The target is a DUF1203 domain-containing protein from Streptomyces.

Target sequence: MRRADDAGRPPVPVTDEEGGAPLRCCLRRSEPGESIVLVSYAPLRRWAAATGADPGPYDEQGPVFVHARKCAGPAGAELPFTGARRVVRRYSAAGHILGGRLVEDPDGFDAAFAEAFADPEVSLVHVRAVEYGCFLYEVRRG

Starting nanobody, numbered sequentially along the chain: EVQLVESGGGLVQAGGSLRLSCVASGITFSNYLMAWYRQPPGNERDWVATILSRGEFYADSVKGRFTVSRDNAKNTLYLQMNSLEPEDTATYYCWDFLRGIWGQGTLVTVSS

Here is the predicted structure of the unmutated complex.
């Protein structure tokens, strides 16, 4: 399973002694002692490859954490990563940024998603960390 | 393994009502982003309604007539359809935004 990440680098597992890393593979936080990997990940590029979009200059990649071993994926019952303020960034079907919204409280995510998907131009939403800007997860219109 | 199974479709006279169900297995429903879509014969899939952790919103064409709801204890999403019109004829699908999965669909036919 030692394939290159989206920047062409081999992943290197580490033990997460503290826990709390946001995991892209299952959309939960790691527990102390789990084996995880920090990889370069290009979510918009991957989405564009699947849909035929050409985001051009809006394409980006950055760090995400994943389990070092096979992961069963999301099994969660709750909206991921609502414990801190987030940016909800909206994209068109072409993969261009339509705008973003700061969601400061956990109770604001429903409104942010409702507002985003009320706009028929929106095909994709990223949820991102504020301070470092890292990608956390995406929500697709369908 | 996660599956979504729609049911409750059928033939109904214009002005009638139907209640669709979408049963989920292998997941817990709490705070999921879920939606109903419909595909009229020979057309693209259209958005109908979305349920969030605390709210719902609807396409203009169904607002006031359709109600989306869920029962987390039963892992079931519902679509109550009232005042049905022939234009509501379609295969109805449920959609899980986070997992990116569709159900198999249930056909609703509204006759005049």

Every structure and outcome here comes from computer prediction, and none has been measured.

## Three loops

Q: What happens with S30N, F57Y and G100Y, one swap in each CDR?

A: The mutant outperforms the start in silico and becomes the running best. Gly100 had no steady contact, whereas Tyr100 packs against the target's Glu138 and Arg140 and hydrogen-bonds to Glu138, including its backbone. Asn30 loosens its hold on target Ala77, and Tyr57 keeps target Ala114 but loses Phe117. Tyr100 looks the likeliest contributor, though the swaps came together.

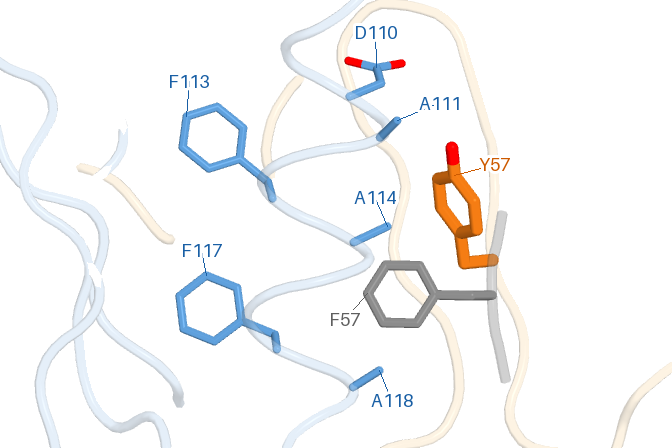
F57Y near target Asp110, Phe113, Ala114 and Phe117, with the old side chain gray, the new one orange and the target blue. Each close-up shows one of several predicted models, with close polar atoms joined by dashes; the text goes by what most predictions agree on, which may be fewer bonds.

## Valine at 52

Q: What does L52V do in CDR2?

A: The modelled interaction gets much weaker, with no reliable pose. Leu52 rested against Asp110 on a target helix. Shorter, beta-branched valine may fit that surface poorly.

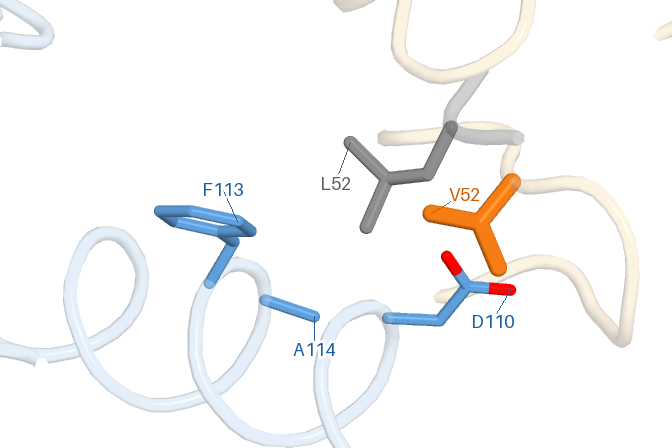
L52V beside target Asp110, Phe113 and Ala114.

## Glutamate at 100

Q: How does Y100E fare in CDR3?

A: It underperforms badly in silico, and the model cannot place it with confidence. Glutamate gives up the ring that lay against target Glu138 and Arg140, and its charge may repel Glu138.

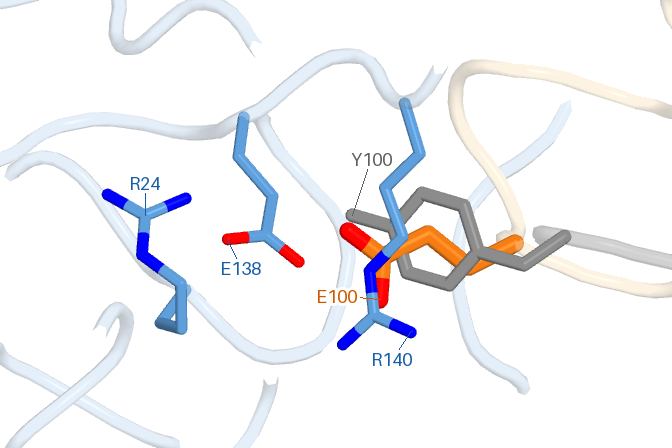
Y100E with target Arg24, Glu138 and Arg140.

## Asparagine at 100

Q: What about the uncharged swap Y100N?

A: This is also expected to reduce affinity sharply, leaving no dependable pose. Charge alone therefore seems not to explain both results. Tyrosine's reach and flat face probably matter along the target's strand.

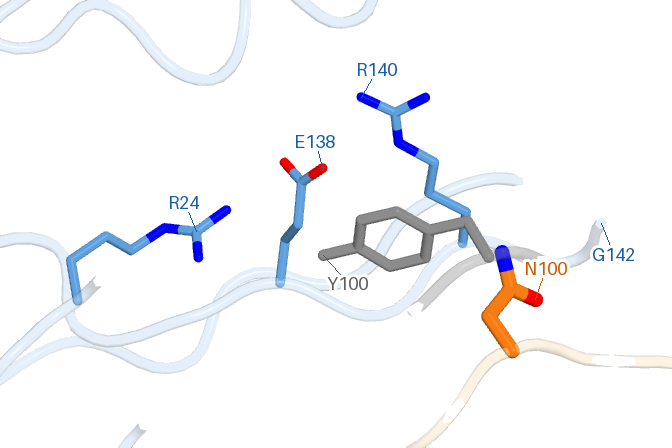
Y100N with target Arg24, Glu138, Arg140 and Gly142.

## Glutamate at 32

Q: How does CDR1 respond to Y32E?

A: The mutant falls far behind in silico, with no settled placement. Tyr32 packed against Ala77 in a target loop. A carboxylate plausibly suits that nonpolar contact poorly, especially with target Glu78 next door.

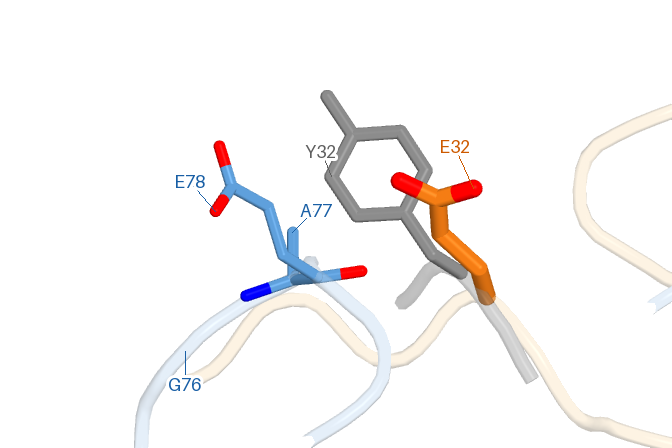
Y32E beside target Gly76, Ala77 and Glu78.

## Positions 57 and 98

Q: What comes of pairing Y57L in CDR2 with L98N in CDR3?

A: The modelled interaction weakens greatly, and the pose becomes uncertain. Tyr57 covered target Ala114, while Leu98 lay against target Leu27 and Tyr137. Losing either the ring or the greasy leucine could be responsible.

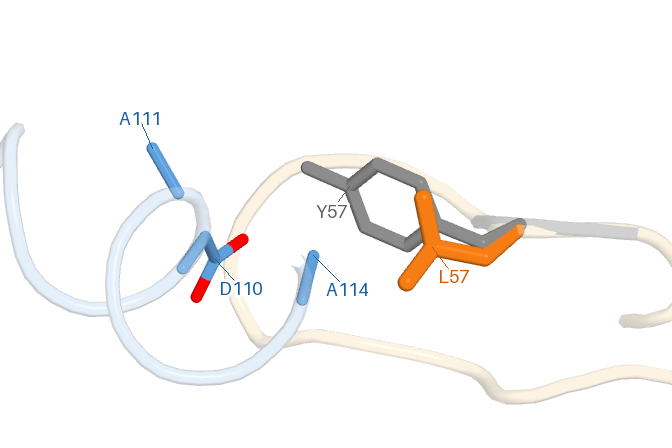
Y57L, overlaid on the earlier design's pose, near target Asp110, Ala111 and Ala114.

## Leucine at 32

Q: What does Y32L do?

A: It is expected to enhance affinity, and it joins the running best. Where tyrosine touched only target Ala77, leucine also reaches Glu78 and Leu79. A compact hydrophobic side chain appears to nestle into this loop better than a ring or an acid.

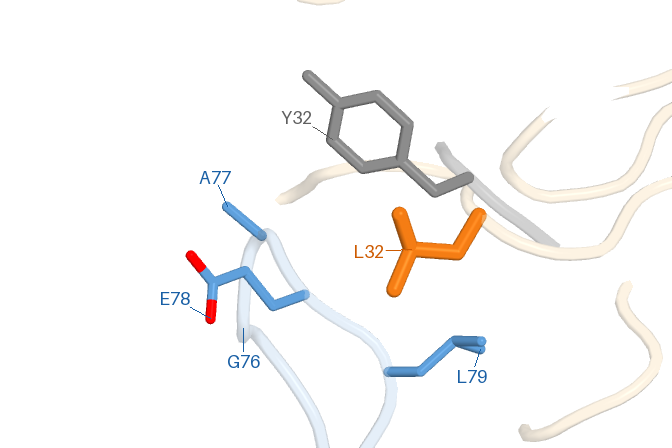
Y32L with target Gly76, Ala77, Glu78 and Leu79.

## Positions 29, 52 and 53

Q: How do F29Y in CDR1 and L52D and S53R in CDR2 work together?

A: The trio underperforms heavily in silico and yields no trustworthy pose. Phe29 only grazed target Ala75. Leu52 packed against target Asp110 and Ala114, and Ser53 touched Leu79 and hydrogen-bonded to Asp110. Placing aspartate beside Asp110 is a plausible cost, but no swap is isolated.

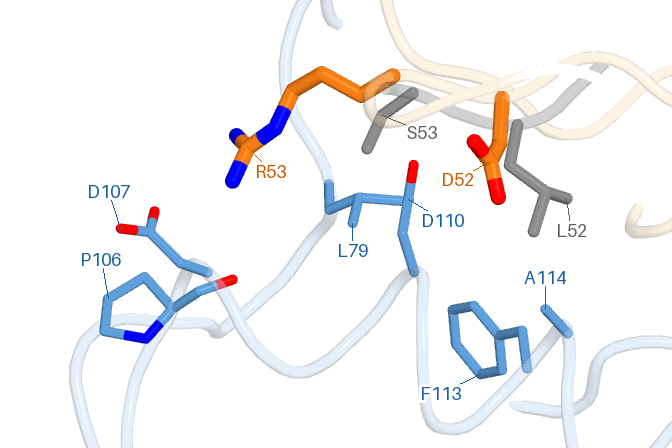
L52D and S53R, overlaid on the earlier design's pose, near target Leu79, Asp107, Asp110 and Ala114.

## Arginine at 52

Q: What is the effect of L52R?

A: Predicted affinity drops steeply, with no credible pose. Although target Asp110 offers an opposite charge, Leu52's role was packing against it and Ala114. Arginine is probably too long and polar for that job.

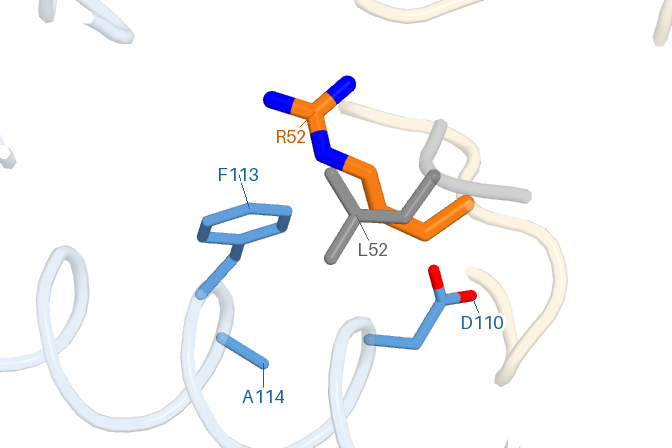
L52R, overlaid on the earlier design's pose, with target Asp110, Phe113 and Ala114.

## Aspartate at 95

Q: How does W95D fare in CDR3?

A: The modelled interaction becomes far weaker, and placement is unreliable. Trp95 spread across the target's last residues, Arg140, Arg141 and Gly142, and hydrogen-bonded to the Arg140 backbone. A small acid apparently cannot replace that surface, even near two arginines.

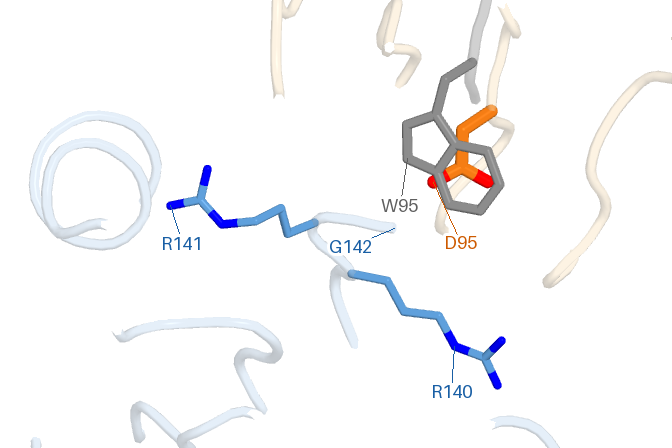
W95D against target Arg140, Arg141 and Gly142.

## Positions 55, 97 and 98

Q: What follows from G55L in CDR2 with F97Y and L98Q in CDR3?

A: The mutant strongly underperforms in silico, without a convincing pose. Gly55's backbone bonded to target Asp110, Phe97 packed against Phe117, Val139 and Arg140, and Leu98 touched Tyr137. Leucine may strain the CDR2 turn, or the added polar groups may spoil CDR3's packing. These possibilities cannot be separated.

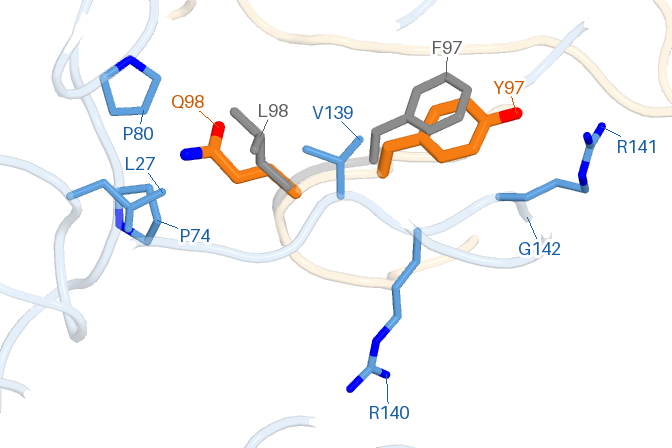
F97Y and L98Q, overlaid on the earlier design's pose, near target Leu27, Val139, Arg140 and Arg141.

## Glutamine at 95

Q: And W95Q?

A: A large reduction in affinity is expected, again with no secure pose. Glutamine can donate a hydrogen bond, as tryptophan does, but cannot cover as much of target Arg140 through Gly142. Together with the aspartate result, this suggests the broad ring matters.

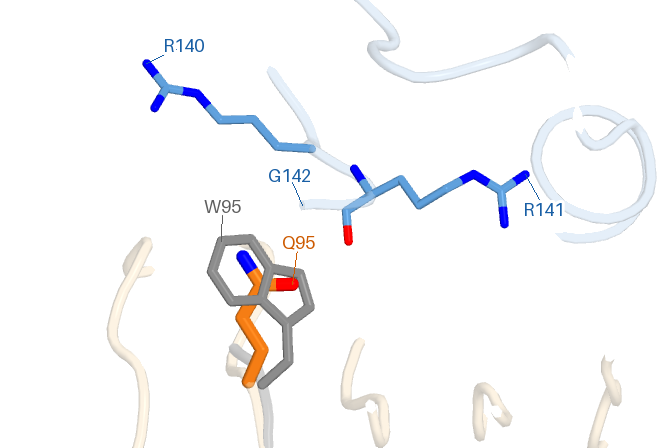
W95Q against target Arg140, Arg141 and Gly142.

## Alanine at 52

Q: What does L52A change?

A: It underperforms the running best in silico. Alanine still touches target Asp110 but loses Ala114, and the binder's Ser53 slips off target Leu79. Lost packing is a likely cause, though the contacts do not explain why valine, tried on an earlier design, suffers more.

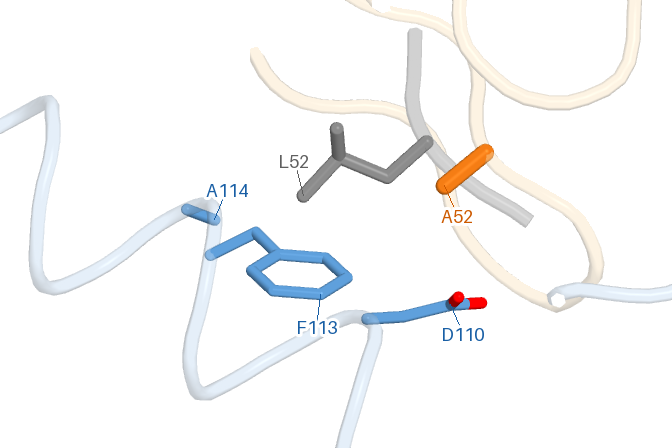
L52A beside target Asp110, Phe113 and Ala114.

## Methionine at 97

Q: How does F97M play out in CDR3?

A: The modelled interaction gets stronger, and Met97 is carried forward. It keeps phenylalanine's contacts with target Phe117 and Val139 and the backbone-to-backbone bond with Arg140, but no longer packs against Arg140.

Nearby, the binder's Trp95 and framework Tyr37 gain bonds to the target's Arg141 backbone, with Tyr37 giving up its bond to Gly142. Binder Tyr100 also bonds to target Arg24. Flexible methionine may let its neighbours settle more comfortably.

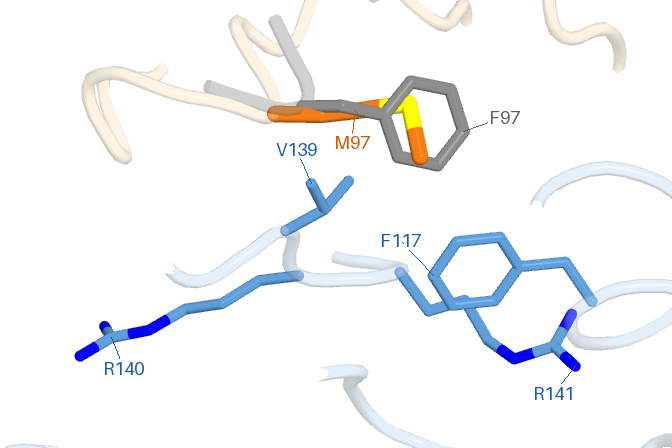
F97M with target Phe117, Val139, Arg140 and Arg141.

## Positions 27 and 53

Q: What happens when I27Q in CDR1 accompanies S53Y in CDR2?

A: The pair is expected to enhance affinity and forms the new running best. Ile27 had no lasting contact, and Gln27 merely brushes target Ala72. Tyr53 loses serine's side-chain bond to target Asp110, keeps the backbone bond, and extends its packing from Leu79 to Glu78.

That wider coverage may help, though neither swap is tested alone. The recently gained bonds to target Arg141 and Arg24 disappear, and binder Tyr37 returns to Gly142, so those bonds seem dispensable.

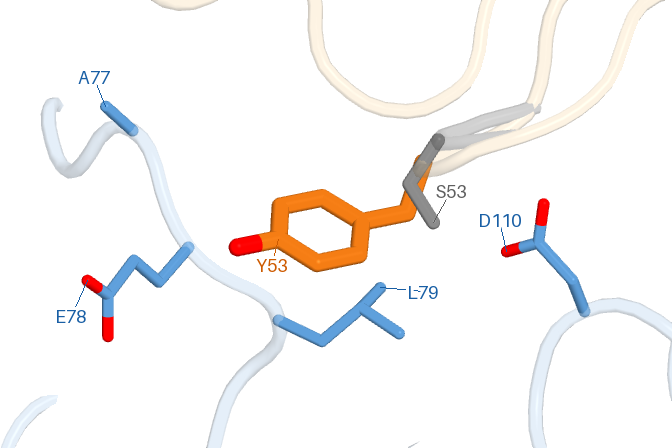
S53Y with target Ala77, Glu78, Leu79 and Asp110.

## Phenylalanine at 33

Q: What does L33F do in CDR1?

A: The mutant underperforms in silico, so Leu33 stays. Both side chains pack against target Leu79, Phe113 and Val139. With phenylalanine, CDR3 and Tyr37 gain contacts at target Arg140 and Arg141, but Tyr37 leaves Gly142, Leu52 leaves Asp110, and the binder's Arg54 loses its salt bridge to Asp107. The bulkier ring may nudge CDR2 away from the helix.

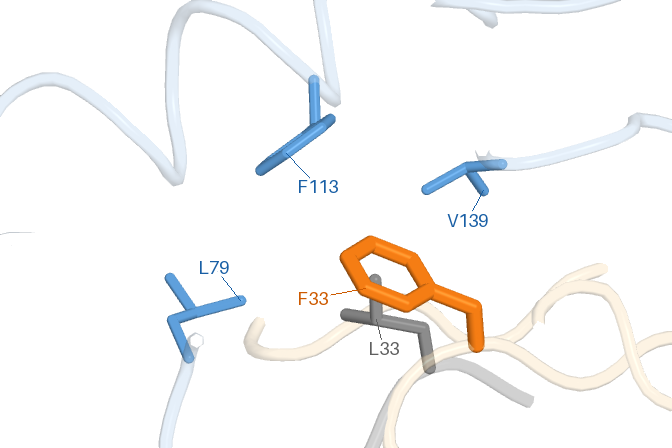
L33F among target Leu79, Phe113 and Val139.

## What this target wants

The best design overall carries I27Q, S30N, Y32L, S53Y, F57Y, F97M and G100Y. It far outperforms the start in silico, with a confidently modelled interface.

Final sequence: EVQLVESGGGLVQAGGSLRLSCVASGQTFNNLLMAWYRQPPGNERDWVATILYRGEYYADSVKGRFTVSRDNAKNTLYLQMNSLEPEDTATYYCWDMLRYIWGQGTLVTVSS

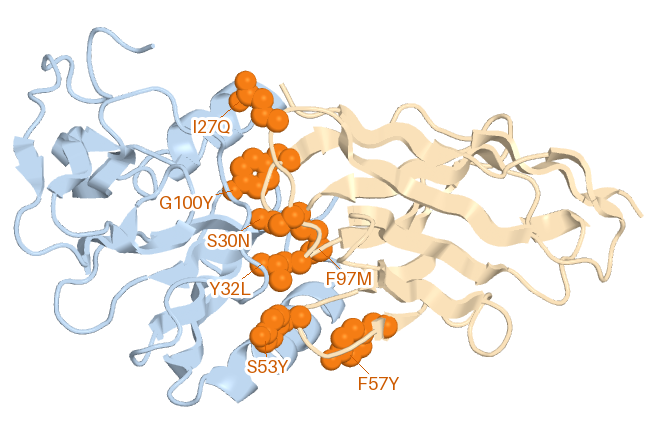
The whole final complex, with the target pale blue, the binder pale orange and the changed side chains as orange spheres.

The predictions favor medium-sized hydrophobic side chains at the binder's core contacts: Leu32 on the target's Glu78 and Leu79, Leu33 among Leu79, Phe113 and Val139, Leu52 on the helix from Asp110 to Ala114, and Met97 against Phe117 and Val139.

Along the target's final strand and tail, they favor aromatics that both pack and hydrogen-bond, namely Trp95 and Tyr100. The best model also has binder residues 53 to 55 bonding to target Asp110 through their backbone, and Arg54 pairing with Asp107. Tyr53, Tyr57 and Leu98 add packing, though they were only changed alongside other swaps.

The predictions argue against an acid at 32, extra bulk at 33, smaller or charged residues at 52, and smaller polar replacements at 95 or 100, even where an opposite charge on the target lies close by.